Mutations in an antibody Fv directed at a DUF6876 protein

The target was the DUF6876 domain-containing protein of Arsenicibacter rosenii: MTPAEKADHLTKELRRFTGTVTWFRHILFPKYLYTEGVRFLAEEAEAYWLIEMIFAFQTKPVIRNAGYFQAWDLIVHDNKTATLTCENGNCDLVFTHHLTFTDFPLPKVKMFFIHDTLLLTSEY

The starting binder was an antibody Fv: VH: QVQLVQSGAEVKKPGSSVKVSCKASGGSLEASVISWVRQAPGQGLEWMGGIMTILDKTNYAQKFQGRVTITADESTSTAYMELSSLRSEDTAVYYCARAETFSTPDSPQDHLALAIWGQGTTVTVSS VL: QSALTQPASVSASPGQSITISCTGTSSDMGDDSSVSWYQQHPGKAPKLLIFDNRYRPSGVSHRFSGSKSGNTASLTISGLQAEDEADYYCSSLLGGFTFVFGTGTKVTVL

Here is the predicted structure of the unmutated complex.
Amino acid sequence: MTPAEKADHLTKELRRFTGTVTWFRHILFPKYLYTEGVRFLAEEAEAYWLIEMIFAFQTKPVIRNAGYFQAWDLIVHDNKTATLTCENGNCDLVFTHHLTFTDFPLPKVKMFFIHDTLLLTSEY
Amino acid sequence: QVQLVQSGAEVKKPGSSVKVSCKASGGSLEASVISWVRQAPGQGLEWMGGIMTILDKTNYAQKFQGRVTITADESTSTAYMELSSLRSEDTAVYYCARAETFSTPDSPQDHLALAIWGQGTTVTVSS
Amino acid sequence: QSALTQPASVSASPGQSITISCTGTSSDMGDDSSVSWYQQHPGKAPKLLIFDNRYRPSGVSHRFSGSKSGNTASLTISGLQAEDEADYYCSSLLGGFTFVFGTGTKVTVL
Repeated sequence: MTPAEKADHLTKELRRFTGTVTWFRHILFPKYLYTEGVRFLAEEAEAYWLIEMIFAFQTKPVIRNAGYFQAWDLIVHDNKTATLTCENGNCDLVFTHHLTFTDFPLPKVKMFFIHDTLLLTSEY
Repeated sequence: QVQLVQSGAEVKKPGSSVKVSCKASGGSLEASVISWVRQAPGQGLEWMGGIMTILDKTNYAQKFQGRVTITADESTSTAYMELSSLRSEDTAVYYCARAETFSTPDSPQDHLALAIWGQGTTVTVSS
Repeated sequence: QSALTQPASVSASPGQSITISCTGTSSDMGDDSSVSWYQQHPGKAPKLLIFDNRYRPSGVSHRFSGSKSGNTASLTISGLQAEDEADYYCSSLLGGFTFVFGTGTKVTVL
């Protein structure tokens, strides 16, 4: 499967996650949960690092002060760098993190972190 | 595929220090959990410590507390283990290993195991 | 932390099955522990065989199976083959990302 075919396949499969019946817990961050759609993304895109990064950033004061609703947006650039941003519930940009390298297969992905639970926007 | 490539063999005198590097190739160490494990000649594997790179958080085995320092440089995708006050019994092969997160089909709890290992670095401590 | 206890060696003929035990304290090996198993051929880095007590990562032969009961984990190698001659280590994940290894078992194929 070519990189473009993998990206198209993943984009199509992610749209099928419109809710969740099971919540998952990461051993390193037991306070937080994530959904079936987020687990699928982590497995198929080899992107547990993204989940782990978002959960780790919850220790930062600027993130803790963002409130119960956060919008996380990953933008992958053509040079294999990326930018991960967090907006609060008022659409204020509160955090930006630059990744010097990623092989993440999609040009972008957006997730919500709501009440200590990470979910795909399609699952909201 | 991430590969871990370690620095070359070292010969050290007692009382000195050694710093072993572990570089990620084909990936990065950002948001990684890296362990250091050693193996003396003819002996078993011994966990020395590890680092969660995103938080710069370290855990050390009690035996090595005070002598081992584990660090990471995310800009170069390299982790380091430094062992000080070397003794002859520190002669060993030193491995770095990256923990991977594994899902399980019958549990909502994800787990860690040491899935990716460097090739090992031989450190010989002799007078 | 003391190492987990394994037998020093186990031997059997090709085609037979062997079981390697791994025992620790309740703090190291209790009901919520996650045990992994590693194979190491001479001069090589360890290779992950089993995670979370009984699951095989992709590419590991179905001849390897794991189980855990009480404070004892077990690795079973069925249909023993010459290439299975190696050292085997258990490891328990202690809170967070701290690991403890077993003493190791040398498997000899007769």

The site comprised a loop running through Phe24 to Leu28, neighbouring Tyr34, the strand residue His97, and a helical surface that was partly charged (Arg39, Glu43, Glu52) and partly hydrophobic (Tyr48, Trp49, Met53, Ala56, Phe57). CDR-H3 engaged the loop and the charged region, while CDR-H1 and CDR-H2 covered most of the hydrophobic one.

Binder residues carry the prefix H: or L: for the heavy or light chain and are numbered sequentially along each; target residues have no prefix. Each variant was made from, and compared with, the best design so far, termed the baseline. All structures and binding outcomes were computed, and none was tested experimentally.

H:S28T + H:A115D, compared with the starting design, produced equivalent predicted binding. Serine and threonine at H:28 both only grazed Phe101, and neither residue at H:115 made a stable contact. The mutations were not kept.

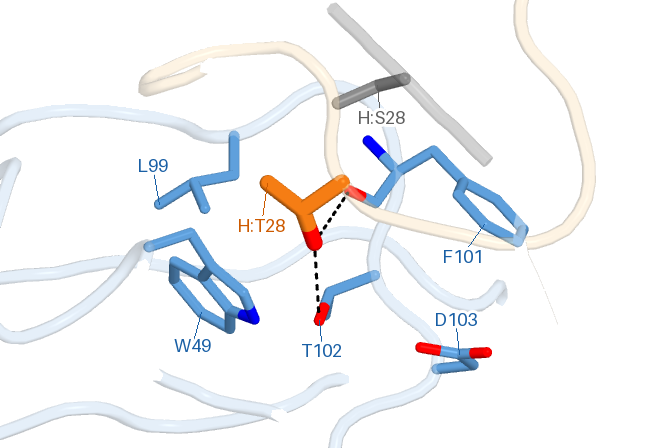
H:S28T near target Trp49, Leu99 and Phe101, with the old side chain in gray, the new in orange and target residues in blue. Here and below, any dashes link polar atoms that lie close in one sampled model; the text counts only contacts that most of the models share.

H:S28T + H:D110S seemed to help predicted binding. H:Asp110 had formed a salt bridge with Arg39 and hydrogen bonds to Tyr34 and Tyr48. Serine gave these up, preserved the main-chain bond with Arg25 and bonded to the backbone of Ile27. Nearby, H:Ser103 gained a hydrogen bond to Tyr48, while H:Gln109 lost its bond to the Arg25 backbone. Since H:S28T had appeared neutral before, H:D110S was the likelier cause, perhaps because serine was less costly to bury than a carboxylate. Both mutations entered the baseline.

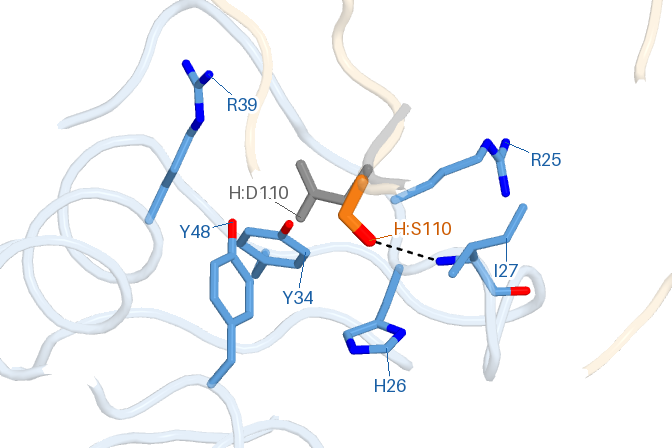
H:D110S with target Arg25, Ile27, Tyr34, Arg39 and Tyr48.

The modelled interaction of the H:G26Y + H:S110P variant lost strength against the baseline. H:Tyr26 reached Phe101 no better than glycine had. H:Pro110 rested against His26 and Tyr48 but, lacking an amide hydrogen and a hydroxyl, lost the bonds to Arg25 and Ile27. The main-chain bond between H:Pro108 and Arg25 also disappeared. Added packing elsewhere, including against Phe29 and Thr59, apparently could not compensate, and the variant was dropped.

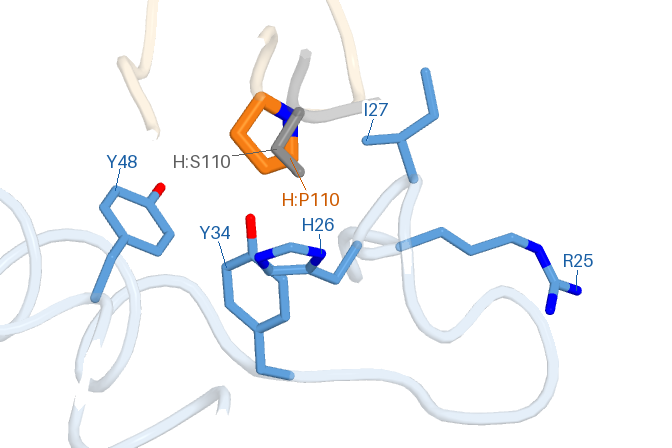
H:S110P with target Arg25, His26, Ile27 and Tyr48.

H:Q109N + H:S110L produced much looser predicted binding than the baseline. The shorter H:Asn109 lost glutamine's packing against Ile27. H:Leu110 kept the Arg25 bond and met His26, Tyr34 and Tyr48, but lost the Ile27 bond, and H:Ser103 lost its Tyr48 bond and Glu43 packing. Leucine may have crowded this polar junction, although the two mutations were not separated. Neither was retained.

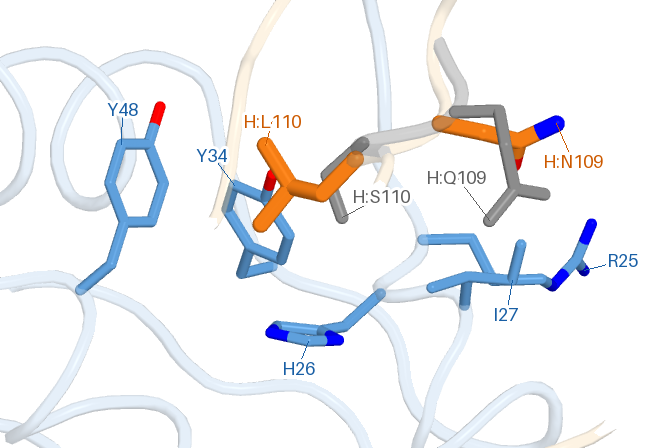
H:Q109N + H:S110L with target Arg25, His26, Ile27, Tyr34 and Tyr48.

H:A31R + L:L93I appeared to hurt predicted binding severely. H:Arg31 still lay against Trp49 and Met53, reached Leu99 and bonded to the Phe101 backbone, while L:Ile93 came into fuller contact with Ile27. However, H:Glu30 switched its hydrogen bond from His97 to Thr100, and H:Ser103 lost its Glu43 packing. A long, charged residue plausibly suited the hydrophobic patch poorly despite its added contacts. The baseline stood.

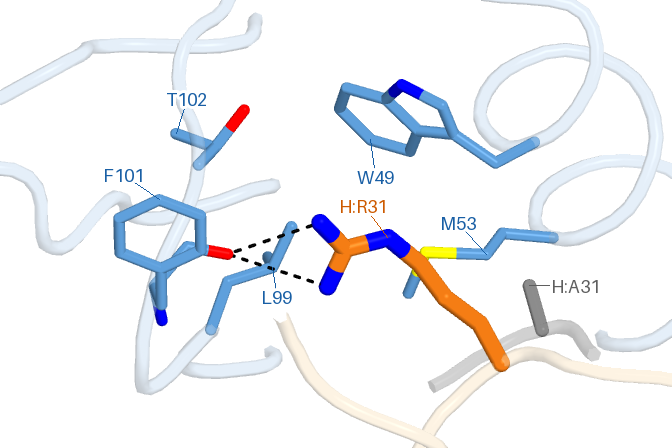
H:A31R with target Trp49, Met53, Leu99 and Phe101.

The interaction made by H:L55F + H:L112I was predicted to weaken. H:Phe55 kept leucine's contact with Ala56 and added Thr59, and H:Gln109 gained packing against Arg25. H:Ile112, however, held only Leu28, where leucine had spanned Ile27 as well. That loss may have outweighed the gains, and both mutations were discarded.

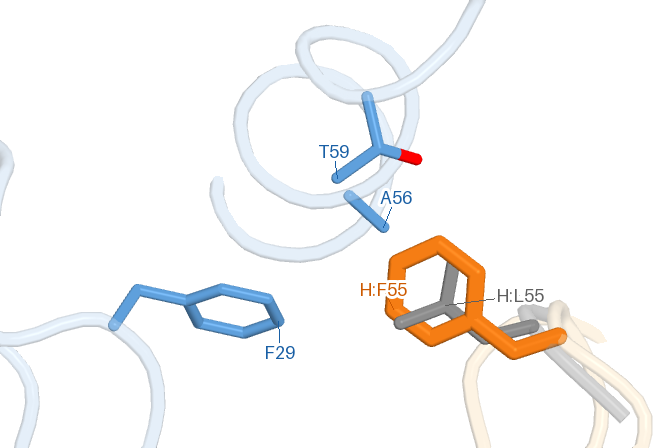
H:L55F with target Phe29, Ala56 and Thr59.

H:T101H + H:H111F gave looser computed binding than the baseline. H:Thr101 had hydrogen-bonded to His26 and Glu52, whereas histidine lay against His26, Leu28 and Tyr48 without either bond. H:Phe111, like the histidine it replaced, only brushed Ile27. Loss of the threonine hydroxyl was the simplest explanation, though H:Ser103 also lost its Glu43 packing. The variant was set aside.

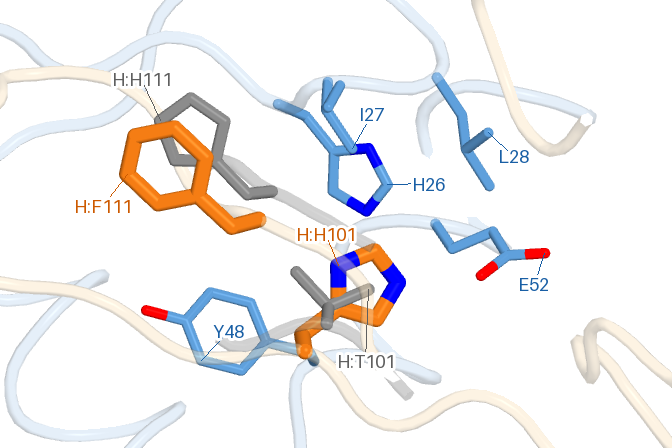
H:T101H + H:H111F with target His26, Ile27, Leu28, Tyr48 and Glu52.

H:A31V + H:Q109E appeared to improve modelled binding. H:Val31 met Trp49 and Met53 as alanine had, presumably covering more of their nonpolar surface. H:Glu109 kept the Ile27 contact and also lay against Arg25, whose positive charge may have favoured it, although no salt bridge formed. Either could have been responsible, and both joined the baseline.

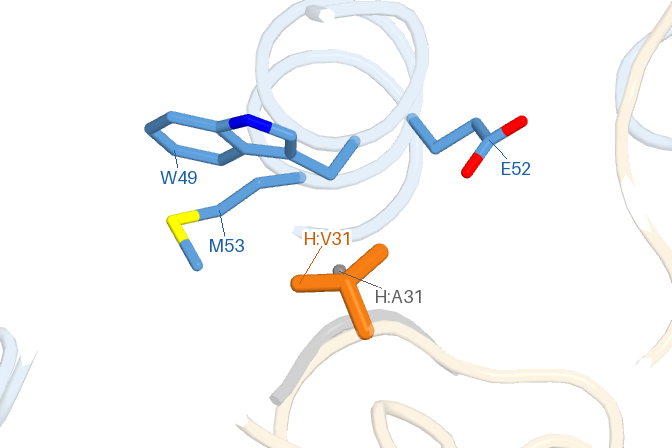
H:A31V with target Trp49, Glu52 and Met53.

The H:T101A + H:S110T variant lost predicted strength against this new baseline. H:Ala101 retained Tyr48 but gave up the His26 packing and Glu52 bond. H:Thr110 remained bonded to Arg25 and Ile27, adding a hydrogen bond to Tyr34 and packing against His26 and Tyr48. The losses again pointed to the H:Thr101 hydroxyl, and neither mutation was kept.

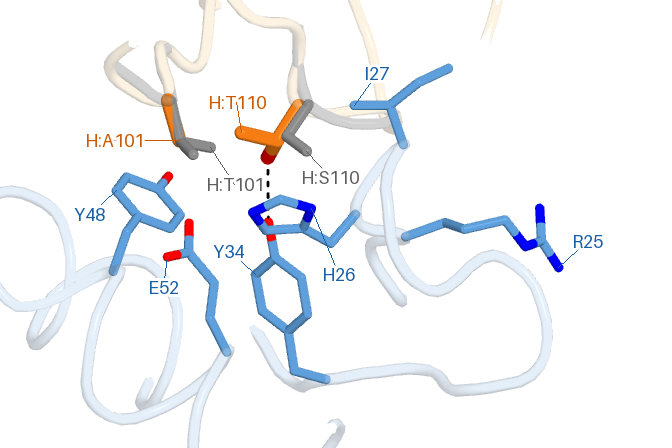
H:T101A + H:S110T with target His26, Tyr34, Tyr48 and Glu52.

H:L55I + H:S103D produced looser predicted binding. H:Ile55 contacted Ala56 just as leucine had. H:Ser103 had hydrogen-bonded to Glu43 and Tyr48; aspartate kept the Tyr48 bond and formed a salt bridge with Arg39, but placed its negative charge beside Glu43. Repulsion probably outweighed the new ion pair, and the baseline was unchanged.

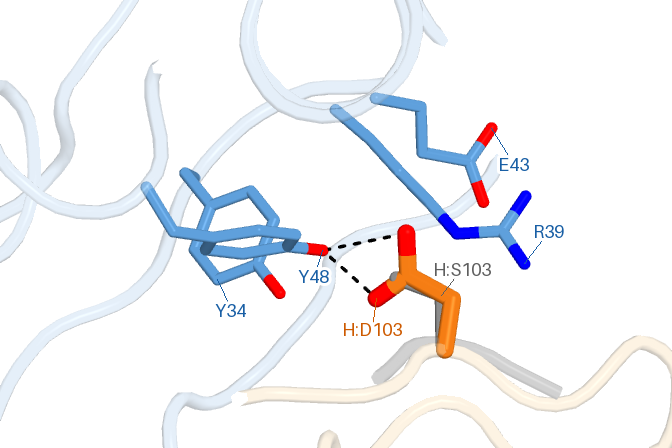
H:S103D with target Arg39, Glu43 and Tyr48.

H:P108R + H:S110T seemed neutral for predicted binding. H:Arg108 preserved proline's main-chain bond with Arg25 and extended over Thr22 and Phe24. H:Thr110 kept serine's hydrogen bonds and added contact with His26 and Tyr48. The extra packing brought no evident benefit, so the pair was not adopted.

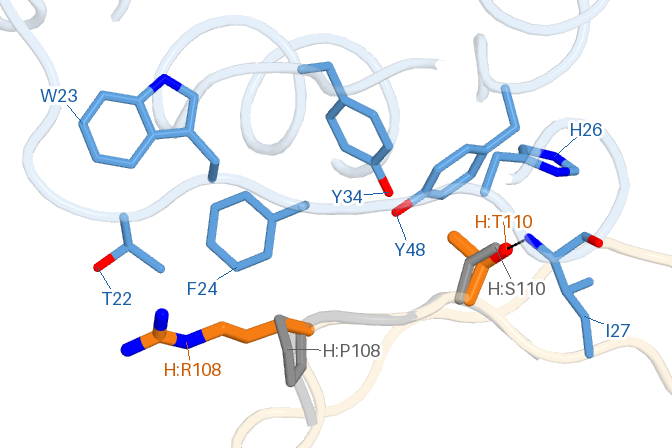
H:P108R + H:S110T with target Thr22, Phe24, His26 and Tyr48.

The modelled interaction of H:K57E + H:P108R gained strength over the baseline. H:Arg108 again lay across Thr22 and Phe24, and H:Ser103 gained packing against Arg39, while neither residue at H:57 engaged the target steadily. The contacts did not explain the difference from the preceding variant: H:Thr110 might have masked a benefit of arginine, or the charge reversal at H:57 might have acted at a distance. Both mutations were carried forward.

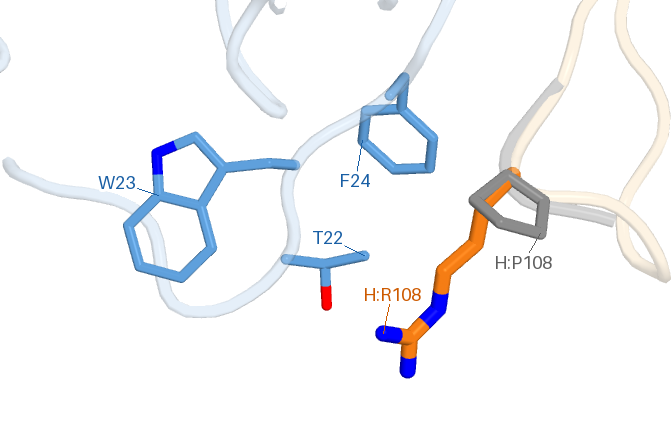
H:P108R with target Thr22, Trp23 and Phe24.

H:T104V + L:F99W gave computed binding equivalent to the baseline. H:104 bonded to Arg39 through its backbone, which valine could also supply, and L:99 remained without a stable contact. H:Ser103 shifted its packing from Arg39 to Glu43, and H:His111 settled against Ile27. The variant was not taken further.

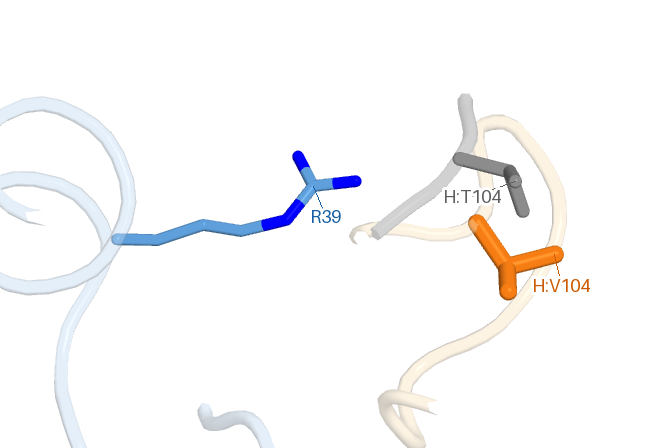
H:T104V with target Arg39.

H:E109D + L:L93P appeared to leave predicted binding unchanged. H:Asp109 exchanged glutamate's packing against Arg25 and Ile27 for a salt bridge with Arg25, possibly an even trade. L:Pro93 lost only a marginal contact with Ile27. The baseline was retained.

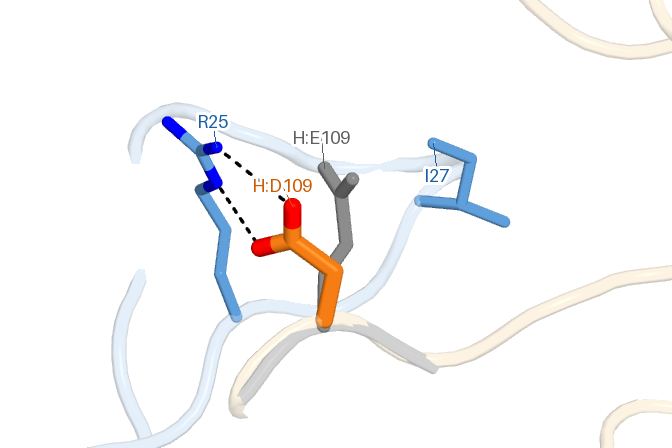
H:E109D with target Arg25 and Ile27.

The interaction made by H:E30N + H:L112D was predicted to weaken greatly. H:Asn30 stayed against Met53 but lost the His97 bond. H:Asp112 scarcely reached Ile27 and Leu28, and L:Phe97 also lost hold of Leu28. A carboxylate in this hydrophobic cluster was a likely cause, though the His97 bond may have mattered too. Both mutations were rejected.

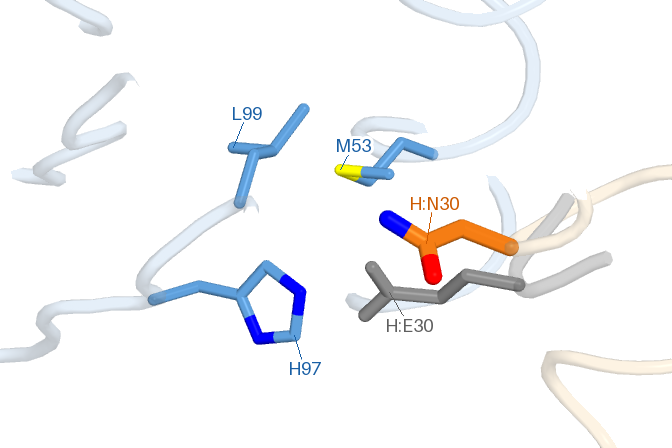
H:E30N with target Met53, His97 and Leu99.

The best design overall carried H:S28T + H:A31V + H:K57E + H:P108R + H:Q109E + H:D110S: VH: QVQLVQSGAEVKKPGSSVKVSCKASGGTLEVSVISWVRQAPGQGLEWMGGIMTILDETNYAQKFQGRVTITADESTSTAYMELSSLRSEDTAVYYCARAETFSTPDSRESHLALAIWGQGTTVTVSS VL: QSALTQPASVSASPGQSITISCTGTSSDMGDDSSVSWYQQHPGKAPKLLIFDNRYRPSGVSHRFSGSKSGNTASLTISGLQAEDEADYYCSSLLGGFTFVFGTGTKVTVL

Its interface was modelled with confidence, and its predicted binding was far better than that of the starting Fv.

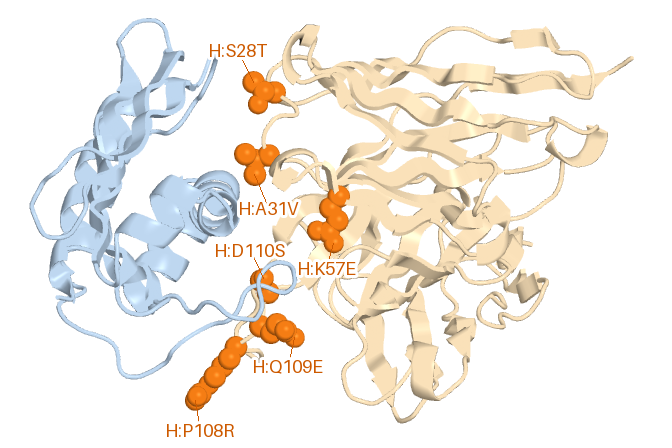
The final complex, with the target in pale blue, the binder in pale orange and side chains that differ from the start as orange spheres.

Taken together, the predictions favoured a CDR-H3 that paired with the Arg25 backbone through H:108 and H:110 and placed small hydroxyl residues at the polar centre: H:Thr101 for Glu52, H:Ser103 for Glu43 and Tyr48, and H:Ser110 for the Ile27 backbone. Arginine at H:108 and an acidic residue at H:109 were compatible with this arrangement. Around it they favoured nonpolar side chains, with H:Leu112, H:Met52 and L:Phe97 gathered on Leu28, a compact H:Val31 on Trp49 and Met53, and H:Ile54 and H:Leu55 on Ala56, while H:Glu30 bonded to His97. With the caveat that mutations were tested in pairs, they disfavoured arginine at H:31, aspartate at H:103 or H:112, proline or leucine at H:110, and removal of the hydroxyl at H:101, even where the replacement added contacts.